# Antibody mutations at a lysine-centered site on chorismate mutase

A lysine projects from a helix of *Rufibacter* chorismate mutase, amid hydrophobic side chains. An antibody Fv was mutated against this site, with each candidate built on and compared with the current lead. All structures and binding outcomes were computed, not measured.

Target, possibly one domain of the enzyme: MKPRFFLPILFLLFSKSLCFSQSPQTPDTRSETIAREMLNKLELSEMHYIKIKAILDARITKSNEVIKQYSDDPLLLKEVIAQLQNECDKAIIAVLPKKAASKYYKHNFDLSSLNFISSK

Starting Fv: VH: QVQLQQSGPEDVKPGASVKISCKASGYSLTDDNVDFNWVKQSPGKGLEWLAHIDTGVFEVYNPSLKSRATLTVDKSSSTVYLELRSLTSEDSSVYYCARNEEDDDSYYLDYWGQGTTVTVSS VL: DIVMTQTPSSLPVSLGDQASISCRSSQSLSDSFSSNDLEWYLQKPGQSPKLLIYKVSNRASGVPDRFSGSGSGTDFTLKISRVEAEDLGIYYCFQSSFYLLTFGAGTKLELK

The predicted pose of the binder on its target:
């Protein structure tokens, strides 16, 4: 029986906090843009923005790792990316106020730009 | 009736660590709509917001802590902890825990603990 | 970082006076999506801070109506229509419209 390739991926998305140490890179502005849209449409506080941006930054980091790891298996890569999307949505919902969480999927936020490594 | 009870005063030497507790009563920490914060007050100085933790285990820190701090939650005892490491005399202060309502569209600290005095002396 | 400047640093009063405390932000709080998230706290001698006013003008539970807050953008004011002995202490403004969340330096309301 093959081990589930998703176990390491799930662990990172459910880990705590801003304690992570990221290597210095050109800042990825996608997380800021998406988090600002969510604040505007869900009417959130600055503290929620900070949490959502951190979740999106972690998603970007994980997407970059997954794209490199599974680059020679496009079908598996697509499946793993879809699971990262689902985990990201759940992580965001978990930090939202209850009234905003109930409306999250109605806004149909487009996170597909995160499925690519930023060329910038 | 919501109450936040903090641990007692700490006298420590430079370079040591301290772990301050904040026990909540009058509500449960499990999957609640409230979050916890730590605020520092130095002698003769104002208040400084230090850190935030929700019960979903998401932490936000003031960069002034320089990664020397860790927040943890023990839901079974309704207790939040702030650990400060590598203490200097500049860390000598009163440390408050305070809570905010997560579902409110504005951020405010509605209940505060009594404060914990930390004295760092050589 | 947003600097919150409170004036005056000390405000001597007689009981029954009107009092006015100013808080000015280094950047307009109206520029945030969390627009004008400005609070006032009172710390009485020997006590923890207590919330007085949230989001500029809303009184917290149990706060007497002699306290009122106003302002927007960069300029905010807390007014006390008739100062009572229980009002003495240090008043702090606090902004949460922008990370990093910051307090003013405080205004001590004290008897002449």
């Amino acid at each position: 029986m093959k081990p589930r390739f998703f176990l390491p991926i799930l662990f990172l998305l459910f880990s705590k906090s801003l304690c992570f140490s990221q290597s210095p890179q050109t800042p990825d502005t996608r997380s800021e843009t998406i988090a600002r849209e969510m604040l505007n449409k869900l009417e959130l506080s600055e503290m929620h923005y900070i949490k959502i941006k951190a979740i999106l930054d972690a998603r970007i980091t994980k997407s970059n790792e997954v794209i490199k790891q599974y680059s020679d298996d496009p079908l598996l890569l697509k499946e793993v990316i879809a699971q990262l999307q689902n985990e990201c949505d759940k992580a965001i919902i978990a930090v939202l106020p209850k009234k905003a969480a109930s409306k999250y999927y109605k806004h149909n936020f487009d996170l597909s730009s995160l499925n690519f490594i930023s060329s910038k | 009736q919501v109450q936040l009870q903090q641990s007692g005063p700490e006298d420590v030497k430079p370079g040591a660590s301290v772990k301050i507790s904040c026990k909540a009563s009058g509500y449960s920490l499990t999957d609640d709509n409230v979050d916890f914060n730590w605020v520092k007050q130095s002698p003769g100085k104002g208040l400084e917001w230090l850190a935030h933790i929700d019960t979903g285990v998401f932490e936000v820190y003031n960069p002034s802590l320089k990664s020397r701090a860790t927040l943890t939650v023990d839901k079974s005892s309704s207790t939040v902890y702030l650990e400060l490491r590598s203490l200097t005399s500049e860390d000598s202060s009163v440390y408050y825990c305070a809570r905010n309502e997560e579902d409110d569209d504005s951020y405010y600290l509605d209940y505060w603990g009594q404060g914990t005095t930390v004295t760092v002396s050589s | 970082d947003i600097v919150m400047t409170q004036t005056p640093s000390s405000l001597p009063v007689s009981l029954g006076d009107q009092a006015s405390i100013s808080c000015r932000s280094s950047q307009s709080l109206s520029d945030s999506f969390s627009s004008n998230d400005l609070e006032w706290y009172l710390q009485k001698p020997g006590q923890s801070p207590k919330l007085l006013i949230y989001k500029v003008s809303n009184r917290a539970s149990g706060v007497p109506d002699r306290f009122s807050g106003s302002g927007s953008g960069t300029d905010f004011t807390l007014k006390i229509s008739r100062v009572e002995a229980e009002d003495l202490g240090i008043y702090y403004c606090f902004q949460s419209s922008f990370y990093l969340l910051t307090f003013g330096a405080g205004t001590k309301l004290e008897l002449k």

Heavy- and light-chain residues carry the prefixes H: and L:, and target residues carry none. Numbering is sequential along each chain. Initially, the lysine, K51, formed salt bridges with H:D35 and H:D54, while the light chain reached R36, N40, E46 and I50.

## 1. L:F33N and L:L101F

L:F33 in CDR-L1 lay against R36 and N40, and L:L101 in CDR-L3 grazed M47. Predicted binding improved, and both mutations were kept. In a shifted pose, L:N33 met L39, L:F101 covered E46 and M47, and H:D105 gained a backbone hydrogen bond with S45. The larger ring may have filled space beside the methionine, but neither mutation was tested alone.

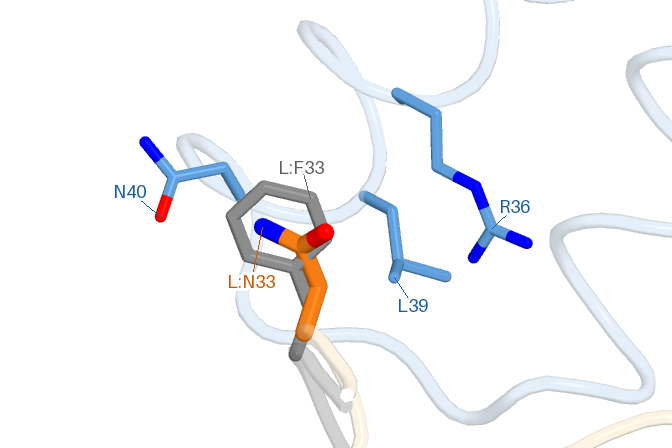
L:F33N near R36, L39 and N40, with the old side chain gray, the new one orange and target residues blue. In every panel, a dashed line is a polar contact in that particular model; only those that persist from model to model count as bonds in the text.

## 2. H:D35T

H:D35 in CDR-H1 paired with K51. Threonine was predicted to destabilize the complex and was dropped. Short and neutral, it scarcely reached the lysine. The pose moved and H:E102 took up a salt bridge with K51, apparently without making up the loss.

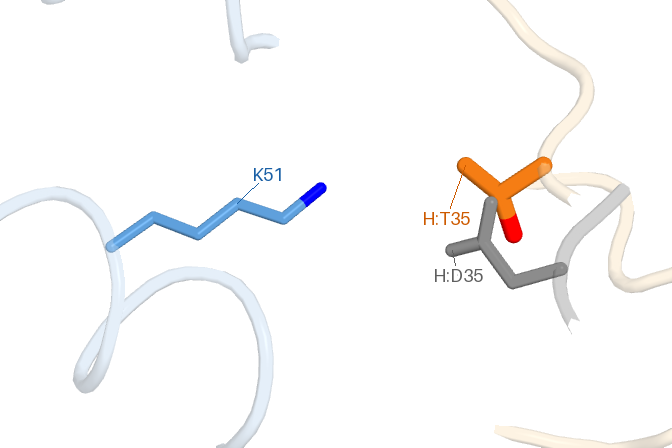
H:D35T beside K51.

## 3. H:F58V and L:F98T

H:F58 in CDR-H2 rested on K51, I55 and V95, while L:F98 in CDR-L3 brushed E46. Predicted binding was unchanged, so the lead stood. Despite a shift in pose, valine reached the same residues, suggesting that a smaller hydrophobic group could serve here. L:T98 remained peripheral.

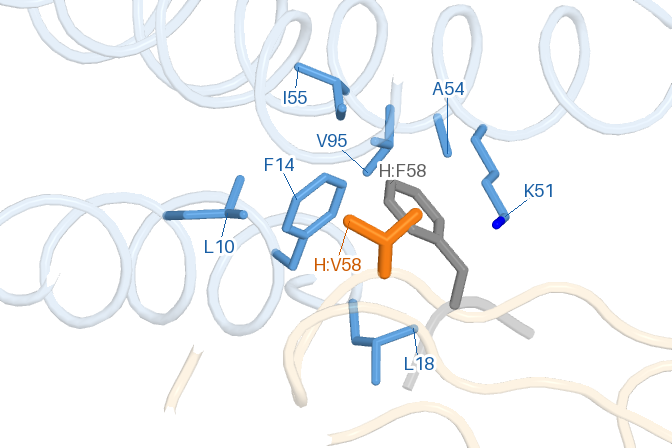
H:F58V with K51, I55 and V95.

## 4. L:D31R

L:D31 in CDR-L1 had no lasting target contact. With arginine, predicted binding improved, giving a new lead. L:R31 hydrogen-bonded to the L44 backbone, and the adjusted pose added hydrogen bonds from L:S32 to N40 and from the L:Y99 backbone to E46. Greater reach and a positive charge probably suited this acidic stretch.

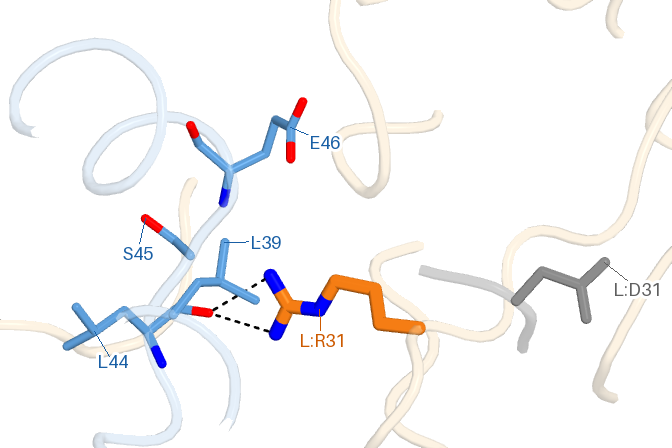
L:D31R near L44, S45 and E46, with the old binder laid onto the new pose.

## 5. L:R31G and L:S97G

L:R31 bonded to the L44 backbone, whereas L:S97 in CDR-L3 only skimmed E46. Predicted binding fell sharply, and the pair was discarded. L:G31 had no steady contact, and the shifted complex lost CDR-H3 hydrogen bonds to S45 and K98. Losing the arginine and loosening the loops could each have contributed.

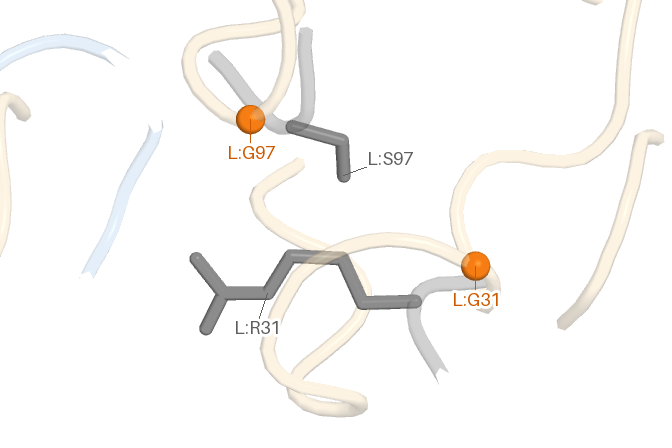
L:R31G and L:S97G, with the old binder laid onto the new pose.

## 6. H:F58Q

H:F58 covered K51, I55 and V95. Glutamine was predicted to destabilize the complex severely and was rejected. No reliable pose emerged, leaving its contacts unknown. Given the earlier tolerance of valine, a polar amide was probably a poor match for this nonpolar patch.

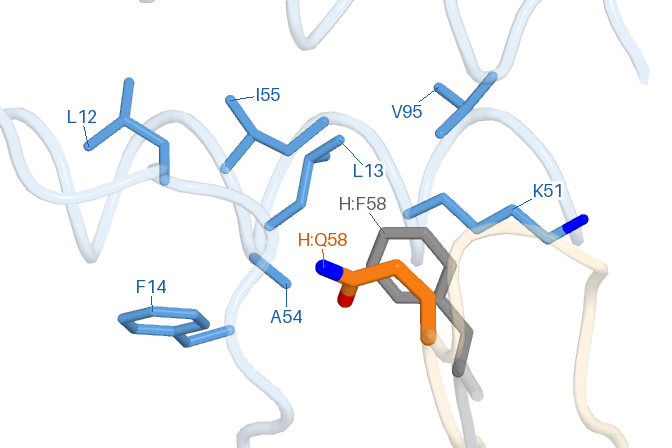
H:F58Q with K51, A54, I55 and V95.

## 7. H:D104E and H:Y107A

In CDR-H3, H:D104 lay at the fringe of H48 and P97, and H:Y107 leaned on M47. Predicted binding was reduced, and neither mutation was kept. H:E104 stayed marginal, alanine hardly reached M47, and the pose shifted. Loss of the ring was a plausible cause, though not an isolated one.

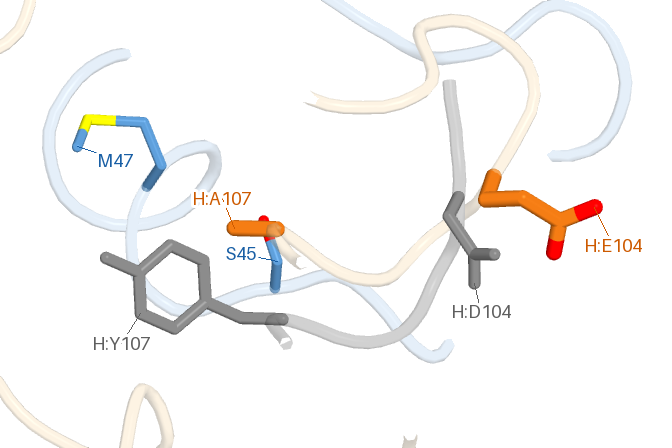
H:D104E and H:Y107A, with S45 and M47.

## 8. H:E102F

H:E102 in CDR-H3 made only glancing contact with H48, A94, V95 and P97. Phenylalanine was predicted to stabilize the complex and joined the lead. Its ring settled on V95 and L96, likely burying nonpolar surface that a carboxylate suited poorly.

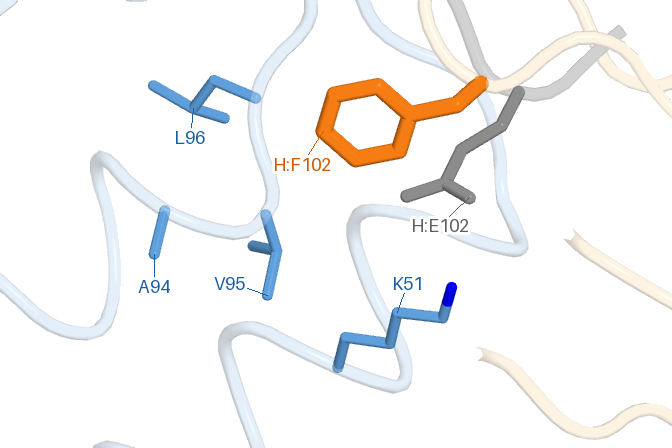
H:E102F near A94, V95 and L96.

## 9. H:H52L

H:H52 in CDR-H2 touched M47 and K51 and hydrogen-bonded to the lysine. Predicted binding was greatly reduced, so histidine stayed. Leucine kept the M47 contact but lost K51, and the H:D105 bond to S45 disappeared. The position appeared to need a polar partner for the lysine as well as bulk.

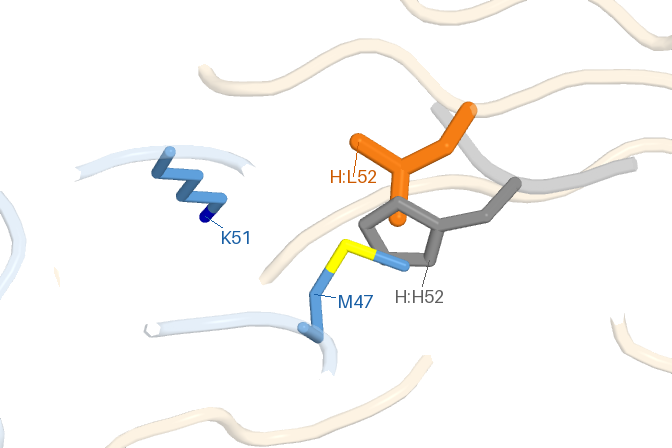
H:H52L beside M47 and K51.

## 10. H:Y107R and L:S97A

H:Y107 rested on M47, and L:S97 was barely within reach of E46. The pair was predicted to destabilize the complex strongly and was set aside. H:R107 traded M47 for S45 and brought positive charge close to K51, while H:F102 lost its hold on V95 and L96. Repulsion and lost packing probably outweighed a new salt bridge between L:R31 and E46, although an effect of L:S97A could not be excluded.

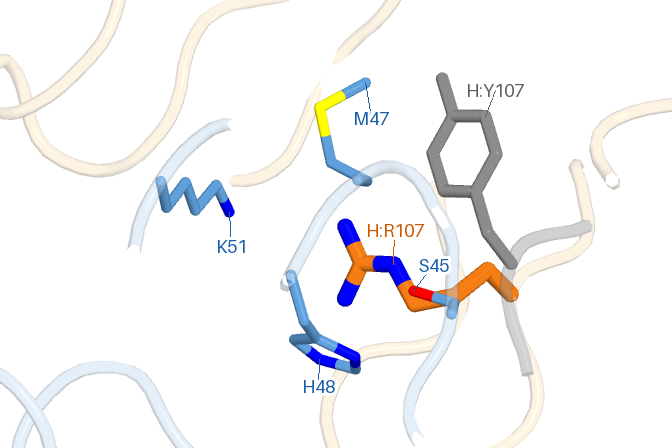
H:Y107R among S45, M47, H48 and K51.

## 11. H:G56L

H:G56 in CDR-H2 grazed K16. The mutation left predicted binding essentially unchanged and was not adopted. Leucine reached A94 and V95, so added hydrophobic contact did not guarantee a gain.

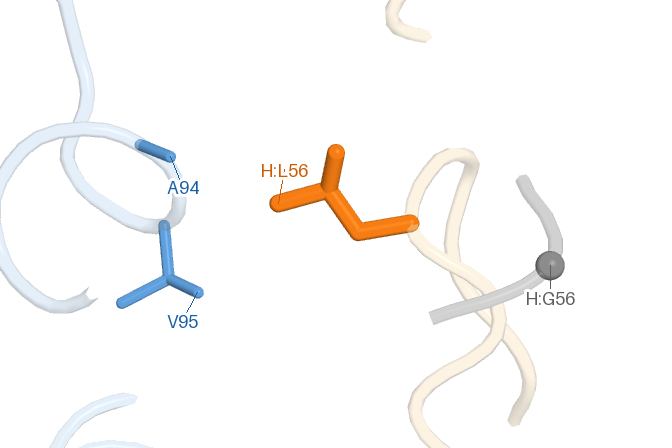
H:G56L near A94 and V95, with the old binder laid onto the new pose.

## 12. H:D104Y and L:S96T

H:D104 skirted H48 and P97, and L:S96 in CDR-L3 skirted E46. Together the mutations improved predicted binding, and both were carried forward. Neither new side chain made substantial contact. Elsewhere, H:D103 settled against P97, and L:R31 against L39, though close to the like-charged R36. The contacts did not clearly explain the gain, which may have been indirect.

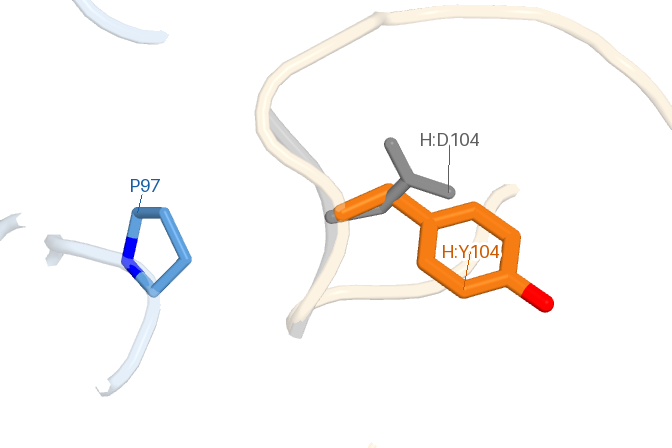
H:D104Y near P97.

## 13. H:E59N

H:E59 in CDR-H2 touched S17 and shared a backbone hydrogen bond with L18. Predicted binding held level, and glutamate was retained. Asparagine lost the S17 contact but preserved the bond, suggesting that the main chain mattered more here.

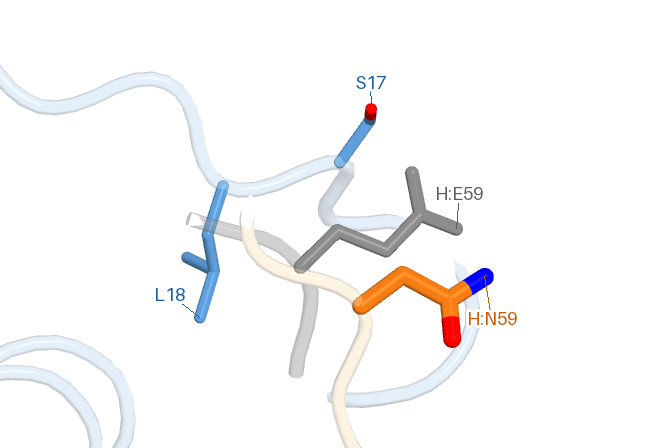
H:E59N beside S17 and L18.

## 14. L:R31D and L:F101G

L:R31 lay on L39 near R36, and L:F101 covered E46 and M47. A large drop in predicted binding ruled this candidate out. Its pose was too uncertain for contacts to be assigned. Restoring an acid near E46 and removing the ring over M47 may both have hurt.

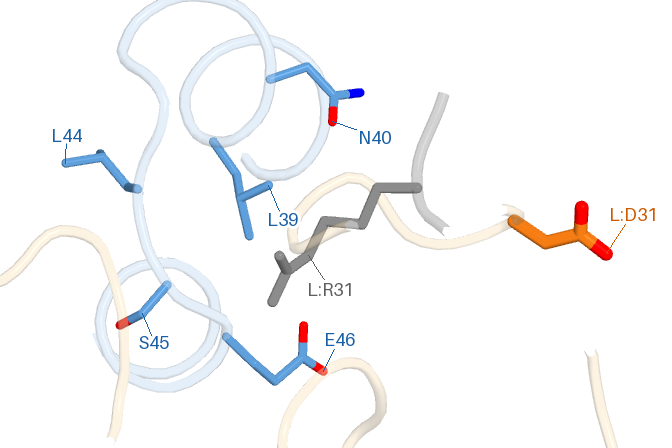
L:R31D near L39, L44 and E46, with the variant laid onto the earlier pose.

## 15. H:F102L and L:F98Q

H:F102 sat on V95 and L96, and L:F98 now lay against R36. The combination was predicted to destabilize the complex, and both phenylalanines stayed. Leucine only brushed V95, and glutamine lost R36. Either ring may have supplied packing that its replacement could not.

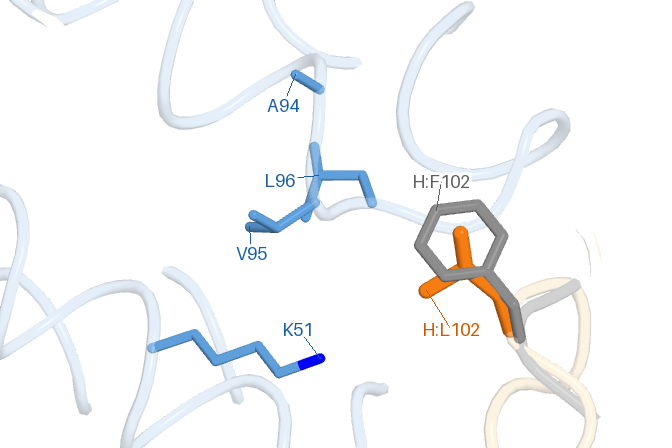
H:F102L near K51, V95 and L96.

## 16. H:Y107N

H:Y107 lay against M47. Asparagine markedly reduced predicted binding and was not kept. It still touched M47 and added a hydrogen bond to S45, but the H:D105 bond to S45 and the H:D103 contact with P97 were lost. This single mutation suggested that the aromatic ring also helped position CDR-H3.

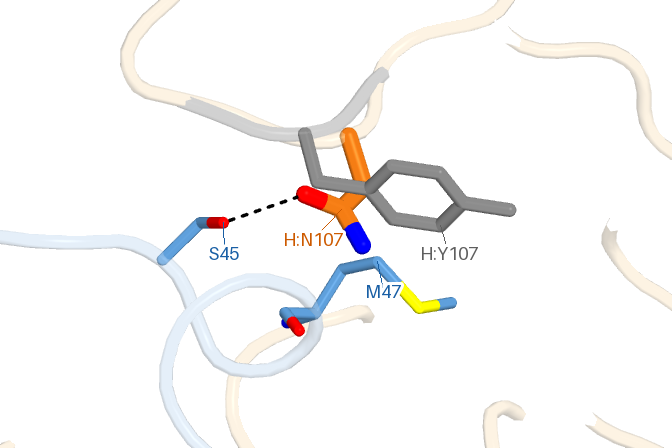
H:Y107N beside S45 and M47.

## 17. H:V57M

H:V57 in CDR-H2 lightly touched L18. Methionine made no appreciable difference to predicted binding, and valine remained. The longer side chain found no steady partner, consistent with a position outside the interface.

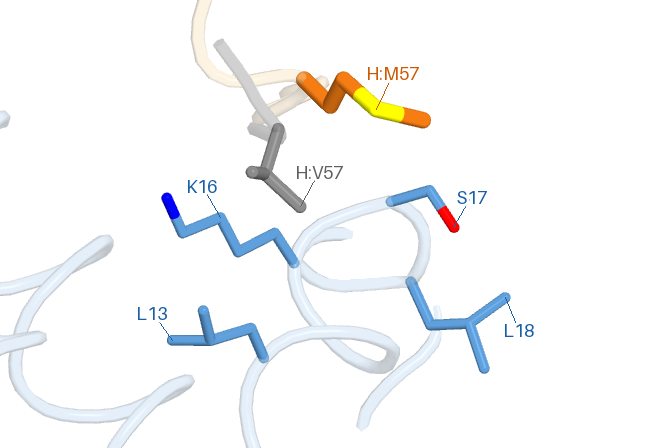
H:V57M near K16, S17 and L18.

## Final design and what the predictions favor

Candidate 12 was the best overall, carrying L:D31R, L:F33N, L:S96T, L:L101F, H:E102F and H:D104Y. Its predicted binding was far better than that of the starting Fv, and its interface was modelled with confidence.

Final Fv: VH: QVQLQQSGPEDVKPGASVKISCKASGYSLTDDNVDFNWVKQSPGKGLEWLAHIDTGVFEVYNPSLKSRATLTVDKSSSTVYLELRSLTSEDSSVYYCARNEFDYDSYYLDYWGQGTTVTVSS VL: DIVMTQTPSSLPVSLGDQASISCRSSQSLSRSNSSNDLEWYLQKPGQSPKLLIYKVSNRASGVPDRFSGSGSGTDFTLKISRVEAEDLGIYYCFQTSFYLFTFGAGTKLELK

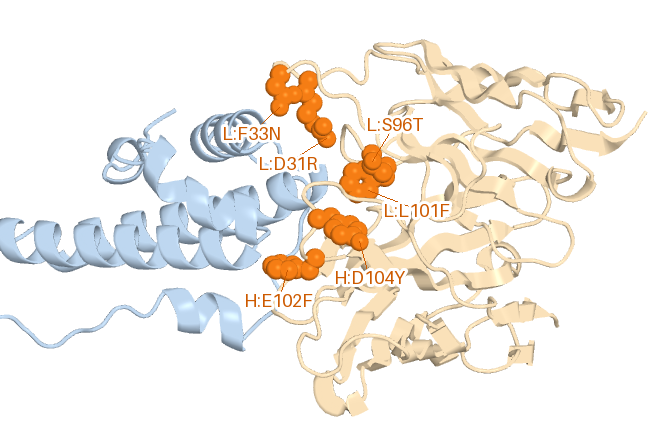
The final complex, with the target pale blue, the binder pale orange and side chains that differ from the start as orange spheres.

The predictions favor surrounding K51 with acids at H:35 and H:54 and a hydrogen-bonding histidine at H:52, though H:54 was never varied. Around that polar center, they favor a hydrophobic side chain at H:58 for I55 and V95, phenylalanine at H:102 for V95 and L96, and tyrosine at H:107 for M47. On the light chain, they favor arginine at L:31 beside the L39 to E46 stretch and, on evidence from paired mutations only, phenylalanine at L:101 over E46 and M47.

They disfavor removing the partners of K51, placing positive charge beside it, putting a polar amide at H:58 or H:107, and disturbing the CDR-H3 hydrogen bonds to the S45 and K98 backbones. The changes tried at H:56, H:57 and H:59 offered no predicted benefit.